Target, an antitoxin SocA-like Panacea domain-containing protein from Coriobacteriia: MCSVVDVADYILEKYGTMTTMKLQKLAFYSQARALVVNGTPLFDDDFEAWANGPVSPALYALHKGRFLVHPGDLGCHGGKDASLGPGTAAAVDGACGFLSTLSGNQLSQMTHAEDPWMHARKGCSDGDRCRTVIAKESMKDYYSLHPVWSARGGL

Starting design, a 68-residue minibinder: MTIEESQRQLKQLIRRAQLPRSEKRRPRRKFRKVMKAAKSGDPSTAEELIIEKFAEVADLIEELARSQ

Folding the sequences together gives this model.
């Protein structure tokens, strides 16, 4: 099983330079799609319900202090020895093919309207980072009915 | 990444986006505001807040470029 950093490295290599907010959301939606389509996660790393949407702390540790990340910026230590299997790459591309055309701001706004983030925010103060883990079961349940990565009929 | 690197990267993003003149005003204005805050030298200004503001400008540039 790969890590969230392995997935993030793949996203950067394939889709190019992006903001750290966009990278986090693309990784989040890639995991969501894998839970829905494959029934299993891409990685065990969790996402937490931060104020601007889901954030994986394991990935955040590698880009803290940056707003923009380029291919190779993360991969020297976090993803260097991992290769994505063809099933994992397909799951990532199935989400990112469409969603990578949206900005980090647009993706963040989407997560604010979706049950997994909203339900995990219950009990958190507005604007707080909020360390509540977004349950994988919540992601699978919601995105099975709302596959946001297939807004163009699954293409 | 340093604030100086962030400034260089934002200038590059604005140039590469090739936006029409009418669409350059908002990101340039926001960029100048972030730069002014970064140069203030106020020790209470958190670097994380400055980095977040640069990210917002970068996302705006991307949104404008894709709407062309």
């Amino acid at each position: 099983m790969c890590s969230v950093v392995d997935v993030a490295d793949y996203i950067l290599e394939k889709y190019g330079t992006m903001t750290t907010m966009k990278l986090q959301k693309l990784a989040f939606y890639s995991q969501a799609r894998a839970l829905v389509v494959n029934g299993t996660p891409l990685f065990d790393d969790d996402f937490e319900a931060w104020a601007n949407g889901p954030v994986s702390p394991a990935l955040y540790a590698l880009h803290k202090g940056r707003f923009l990340v380029h291919p190779g910026d993360l991969g020297c230590h976090g993803g260097k020895d991992a290769s994505l299997g063809p099933g994992t790459a397909a799951a990532v591309d199935g989400a990112c093919g469409f969603l990578s055309t949206l900005s980090g701001n647009q993706l963040s706004q989407m997560t604010h309207a979706e049950d997994p983030w909203m339900h995990a925010r219950k009990g958190c103060s507005d604007g707080d980072r909020c360390r509540t883990v977004i349950a994988k079961e919540s992601m699978k349940d919601y995105y099975s009915l709302h596959p946001v990565w297939s807004a163009r009929g699954g293409l | 990444m340093t604030i100086e690197e962030s400034q260089r990267q934002l200038k590059q993003l604005i140039r590469r986006a090739q936006l029409p003149r009418s669409e350059k005003r908002r990101p340039r204005r926001k960029f100048r505001k972030v730069m002014k805050a970064a140069k203030s030298g106020d020790p209470s200004t958190a670097e994380e807040l400055i980095i977040e503001k640069f990210a917002e400008v970068a996302d705006l540039i991307e949104e404008l470029a894709r709407s062309q």

The binder meets the target through its first and third helices. Both lie against a target loop running from Gly65 to His70, and the third also reaches the target's Thr19, Asn52 and Ser103 to Asn105. All structures and binding outcomes here are computed, not measured. Each trial mutates the binder and is compared with the reference, the best design up to that point.

## Trial 1: A55I

Ala55, in the binder's third helix, rests against the target's Phe67. With A55I, predicted affinity falls steeply, and the mutation is dropped. The variant has no reliable placement on the target, which suggests that a larger, β-branched side chain does not fit here.

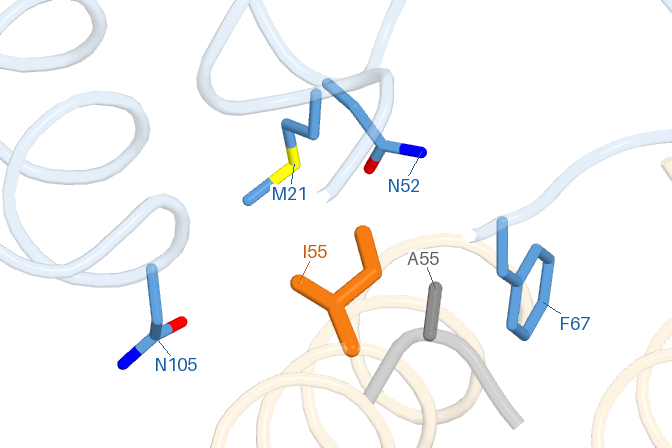
A55I near the target's Met21, Asn52, Phe67 and Asn105, with the old side chain gray, the new one orange and target residues blue. Throughout, dashed lines are the polar contacts of just the one model drawn; a bond that most other predictions lack is treated as absent in the text.

## Trial 2: S6N/E62H

Ser6, in the first helix, touches the target's Phe67, while Glu62, in the third, forms a salt bridge with the target's Lys22 and lies against Ser103. If S6N/E62H goes ahead, the reference is predicted to be outperformed, so both mutations are carried forward. Asn6 keeps the Phe67 contact and adds a hydrogen bond to the backbone of the target's Gly65, whereas His62 has no lasting partner. The longer amide may help anchor the loop, though the pair's effects cannot be separated.

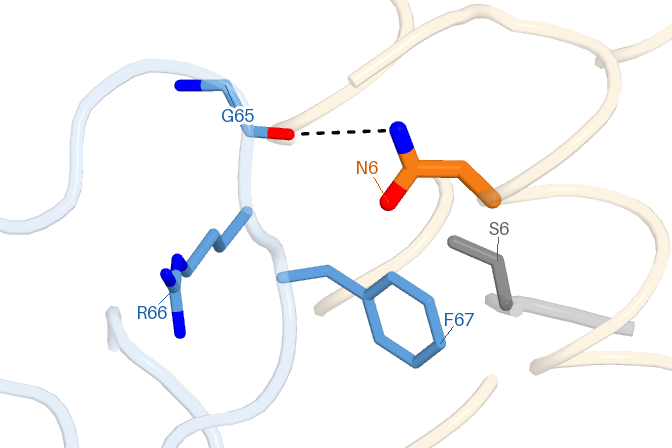
S6N beside the target's Gly65, Arg66 and Phe67.

## Trial 3: D59G

Asp59, in the third helix, hydrogen-bonds to the target's Thr19 and to the backbone of Gly104 and Asn105. Should D59G be adopted, the target is expected to be held far more weakly, so Asp59 stays. No dependable binding arrangement emerges. Glycine removes the carboxylate and favors helices poorly, and either change could be responsible.

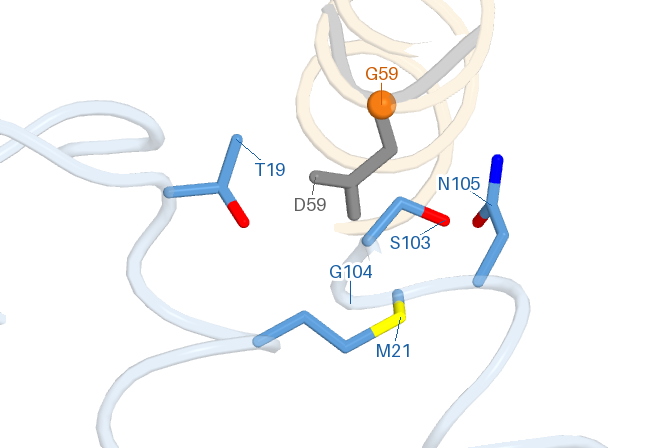
D59G, overlaid on the earlier design's pose, with the target's Thr19 and Ser103 to Asn105.

## Trial 4: F54L/D59N

Phe54, also in the third helix, leans on the target's Phe67, and Asp59 makes the hydrogen bonds just described. Here F54L/D59N sharply lowers predicted binding and is set aside. The variant's position on the target is again uncertain. Asparagine resembles aspartate in shape but is neutral and swaps a hydrogen-bond acceptor for a donor. Together with trial 3, this hints that the carboxylate matters, although F54L may contribute.

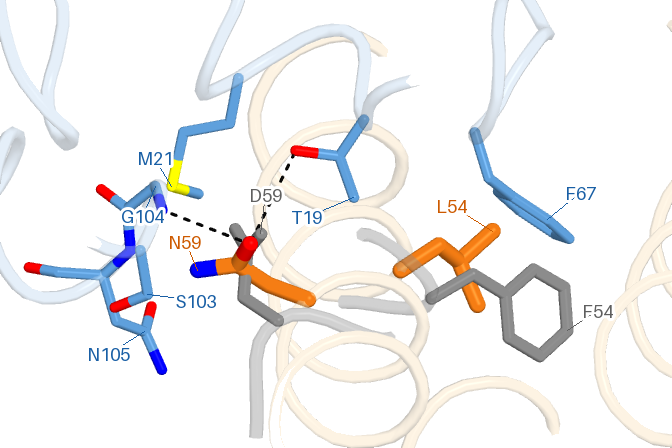
F54L/D59N with the target's Thr19, Phe67, Gly104 and Asn105.

## Trial 5: M1R/K36R

The binder's terminal Met1 touches the target's Gly65, and Lys36, in the second helix, has no regular target contact. With M1R/K36R, predicted affinity holds about steady, and the reference stands. Neither arginine settles against the target, so the Met1 contact seems to be worth little.

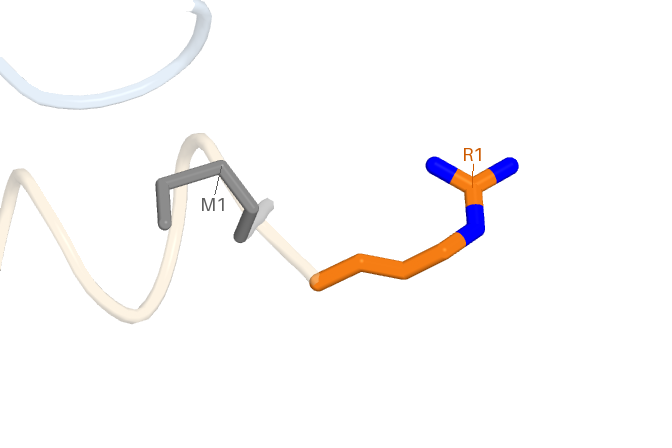
M1R, with the old binder overlaid on the new pose and no target residue near enough to draw.

## Trial 6: Q9E

In the current reference, Gln9 of the first helix lies against the target's Phe67. If Q9E goes ahead, the variant is predicted to be the better binder, and it becomes the reference. Glu9 retains that contact, reaches the target's Leu68 and hydrogen-bonds to His70. A carboxylate plausibly suits a loop that carries both a histidine and an arginine.

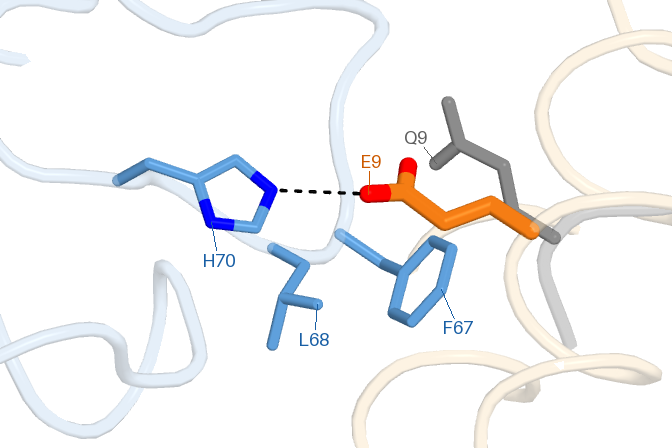
Q9E beside the target's Phe67, Leu68 and His70.

## Trial 7: I51V

Ile51, in the third helix, lies along the target's Gly65, Arg66 and Phe67. Should I51V be adopted, the model predicts a weaker hold on the target, so it is not kept. Val51 meets the same residues, but with one carbon fewer it probably fills the space less completely.

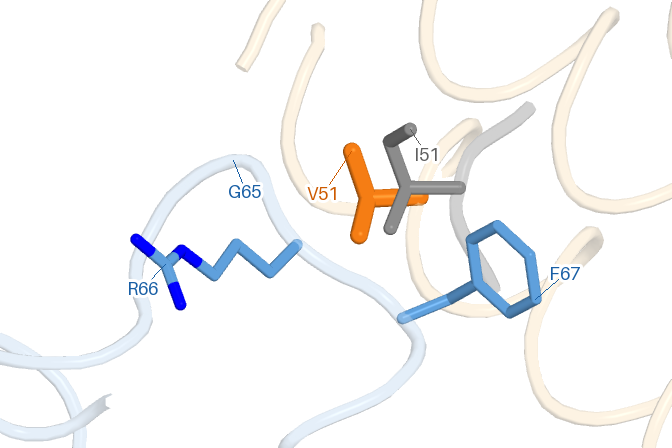
I51V against the target's Gly65, Arg66 and Phe67.

## Trial 8: M1R

Met1 now only grazes the target's Gly65 and Arg66. Here M1R alone leaves computed binding essentially steady and is not carried forward. Arg1 touches Gly65 but brings its positive charge close to the target's Arg66. Elsewhere, the binder's Glu56 gains contacts with the target's Met21 and Asn52, while Glu9 loses its hydrogen bond to the target's His70. These changes may offset one another, or each may be minor.

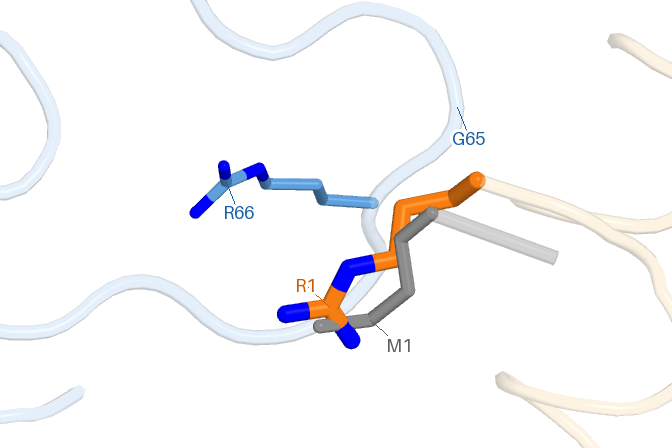
M1R near the target's Gly65 and Arg66.

## Trial 9: L13S

Leu13, in the first helix, just brushes the target's Phe67. L13S brings a large fall in predicted affinity and is discarded. The model cannot place this variant with confidence. So slight a contact does not explain the loss; leucine may instead support the packing of the binder's own helices.

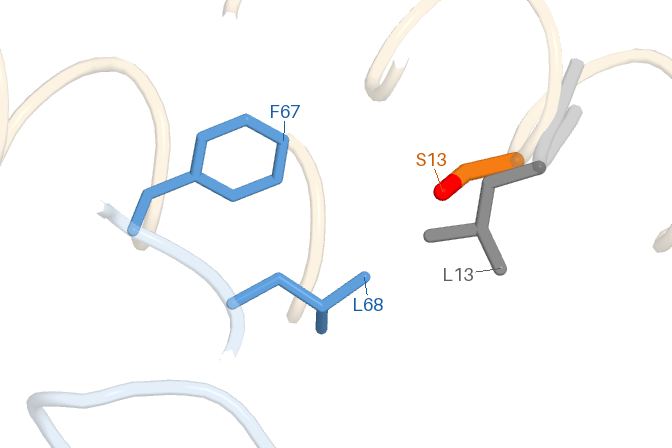
L13S near the target's Phe67 and Leu68.

## Trial 10: L13F/E48Q

Leu13 has only that marginal contact, while Glu48, in the third helix, hydrogen-bonds to the target's Tyr60 and forms a salt bridge with Arg129. If L13F/E48Q goes ahead, the reference is expected to remain much the better binder, so neither mutation is kept. Phe13 reaches the target's Leu68, and Gln48 still bonds to Tyr60 but loses the salt bridge. The bulky ring may disturb the binder's packing, or the lost charge may matter; this trial cannot distinguish them.

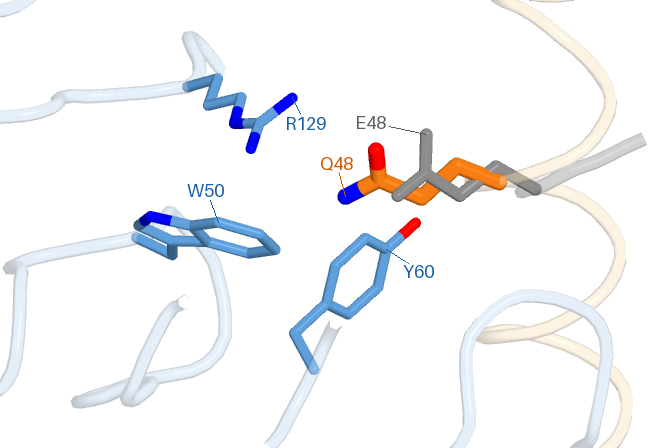
E48Q with the target's Trp50, Tyr60 and Arg129.

## Trial 11: I51L

Ile51 still rests on the target's Gly65 to Phe67. Should I51L be adopted, the target is predicted to be held more tightly, and this variant becomes the reference. Leu51 touches Gly65 and Arg66 but leaves Phe67, and the binder's Ala55 moves from the target's Phe67 to Thr19. Leucine matches isoleucine in size but branches farther from the backbone, which may let the helix seat better.

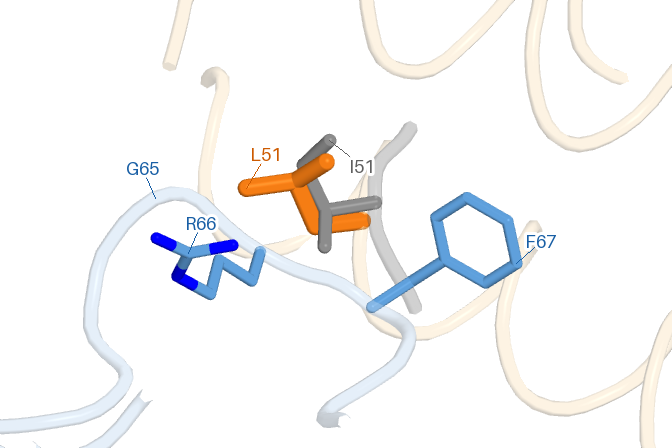
I51L beside the target's Gly65, Arg66 and Phe67.

## Trial 12: S67A

The binder's Ser67, at the end of the third helix, has no persistent contact with the target. Here S67A keeps predicted binding about level, and the reference is unchanged. Ala67 is equally uninvolved, as befits a position outside the interface. The binder's Asn6 gains a hydrogen bond to the target's Phe67 backbone, while Glu48 loses its bond to the target's Tyr60.

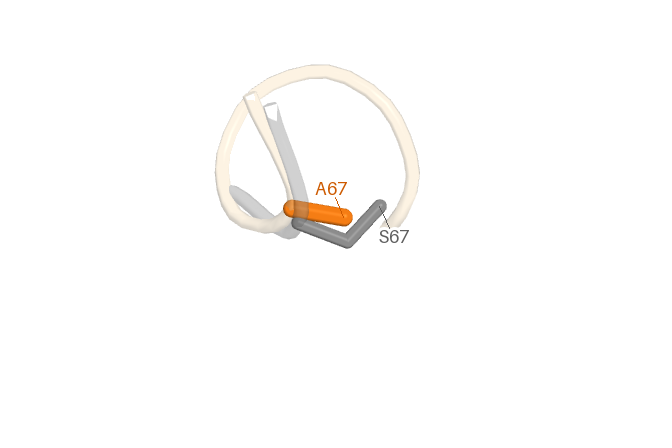
S67A, with no target residue close enough to be drawn.

## Trial 13: L10M

Leu10, in the first helix, packs against the target's Phe67. With L10M, modelled affinity drops markedly, so leucine is retained. Met10 still touches Phe67, but the third helix changes its contacts: Glu48 and Glu52 meet the target's Trp50 and Met21, Asp59 leaves the target's Thr19, and Glu56 loses a backbone hydrogen bond to the target's Asn105. The longer, more flexible side chain may alter how the helices sit together.

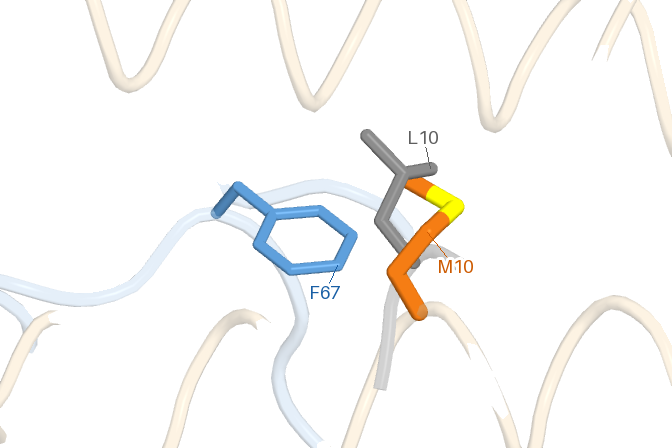
L10M against the target's Phe67.

## Trial 14: L51V/L60G

Leu51 contacts the target's Gly65 and Arg66, and Leu60, farther along the same helix, scarcely meets the target's Asn105. If L51V/L60G goes ahead, the reference is predicted to bind far better than the variant, which is dropped. Val51 regains Phe67 and Gly60 remains marginal, but the binder's Glu48, Ala55 and Glu63 lose links to the target's Tyr60, Thr19 and Asn105, respectively. Valine was already unfavorable in trial 7, and glycine may additionally loosen the helix.

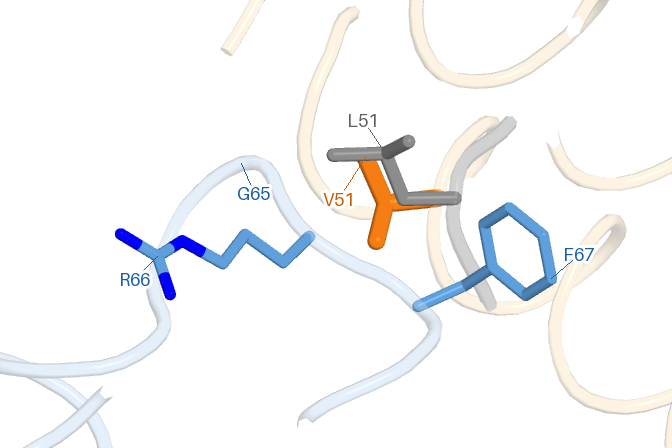
L51V beside the target's Gly65, Arg66 and Phe67.

## Trial 15: E48S/E52R

Glu48 engages the target's Tyr60 and Arg129, and the binder's Glu52, one turn along, hydrogen-bonds to the target's Asn52. Should E48S/E52R be adopted, the target is expected to be held about equally tightly, so the reference stands. Ser48 no longer engages the target, Arg52 preserves the bond to Asn52, and several other contacts rearrange. The salt bridge appears dispensable here, which points tentatively to L13F as the problem in trial 10.

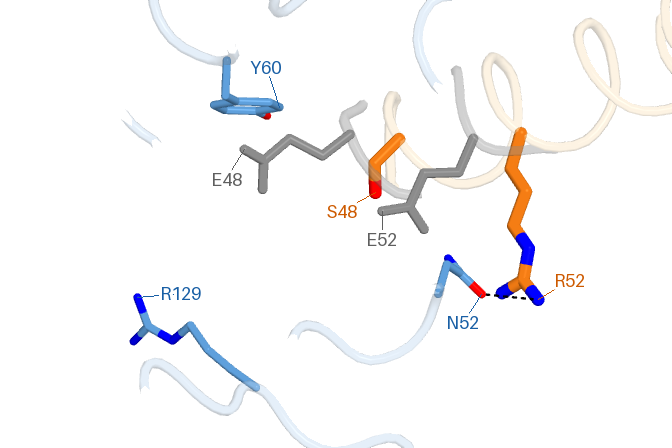
E48S/E52R with the target's Asn52, Tyr60 and Arg129.

## Trial 16: L51F/F54L

Leu51 lies on the target's Gly65 and Arg66, and Phe54 on its Phe67. Here L51F/F54L raises predicted binding, and both mutations enter the reference. The binder shifts, placing Phe51 among the target's Thr20, Met21, Gln24, Trp50, Val55, Tyr60 and His63. Leu54 keeps the Phe67 contact, Leu10 loses it, and the binder's Ile50 now meets the target's Gly65.

Burying an aromatic ring in this largely nonpolar pocket is a likely source of the gain, though the smaller Leu54 may be needed to permit the shift. Its presence here also strengthens the suspicion against D59N in trial 4.

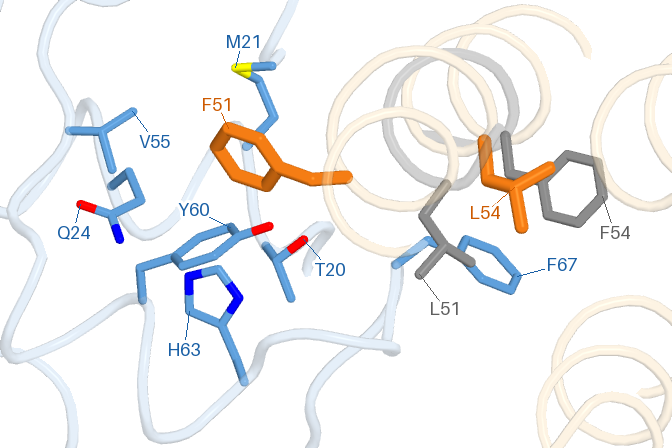
L51F/F54L with the target's Thr20, Met21, Gln24, Val55, Tyr60, His63 and Phe67.

## Trial 17: M1R/K11E

Met1 touches the target's Gly65 and Arg66, while Lys11, in the first helix, has no steady partner on the target. With M1R/K11E, predicted affinity stays much the same, and the pair is not kept. Neither new side chain holds a target contact, although the binder's Ser44 gains a hydrogen bond to the target's Arg129. The terminal methionine again seems to contribute little.

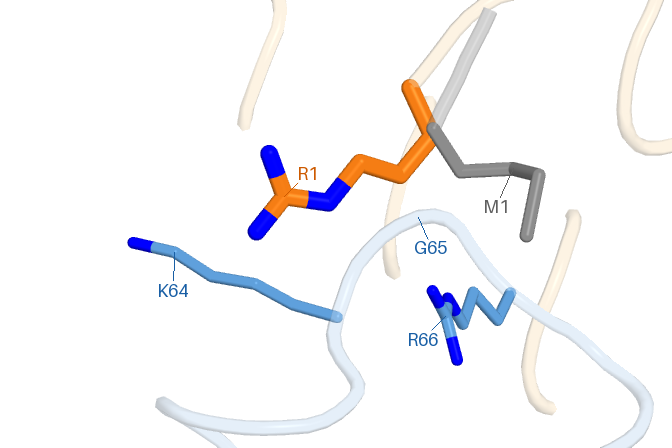
M1R near the target's Lys64, Gly65 and Arg66.

The best design overall comes from trial 16. It differs from the start by S6N/Q9E/I51F/F54L/E62H and is predicted to bind far better, with a confidently modelled interface.

Final design: MTIEENQRELKQLIRRAQLPRSEKRRPRRKFRKVMKAAKSGDPSTAEELIFEKLAEVADLIHELARSQ

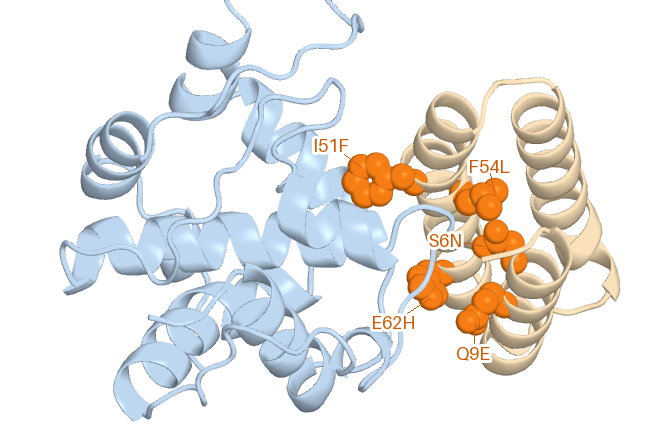
The final complex, with the target pale blue, the binder pale orange and the side chains that differ from the start as orange spheres.

The predictions favor a binder that fills the target's pocket around Met21, Trp50 and Tyr60 with phenylalanine at position 51, tested only alongside Leu54. They also favor nonpolar cover for the target's Phe67, supplied by the binder's Ile50, Leu54 and Ala58. Polar groups complete the hold on that loop: the binder's Asn6 bonds to the Gly65 backbone, and Glu9 bonds to His70 and forms a salt bridge with Arg66. Farther along the third helix, the predictions favor a small residue at 55 and aspartate at 59, which bonds to the backbone of the target's Asn105.

The changes to avoid, on the same computed evidence, are valine at binder position 51, isoleucine at 55, loss of the carboxylate at 59, and replacement of Leu10 or Leu13, which may shape the binder itself. Glycine within the third helix is also suspect. Binder positions 1, 11, 36 and 67, and 48 and 52 when changed together, tolerate the substitutions tried, with no clear predicted gain.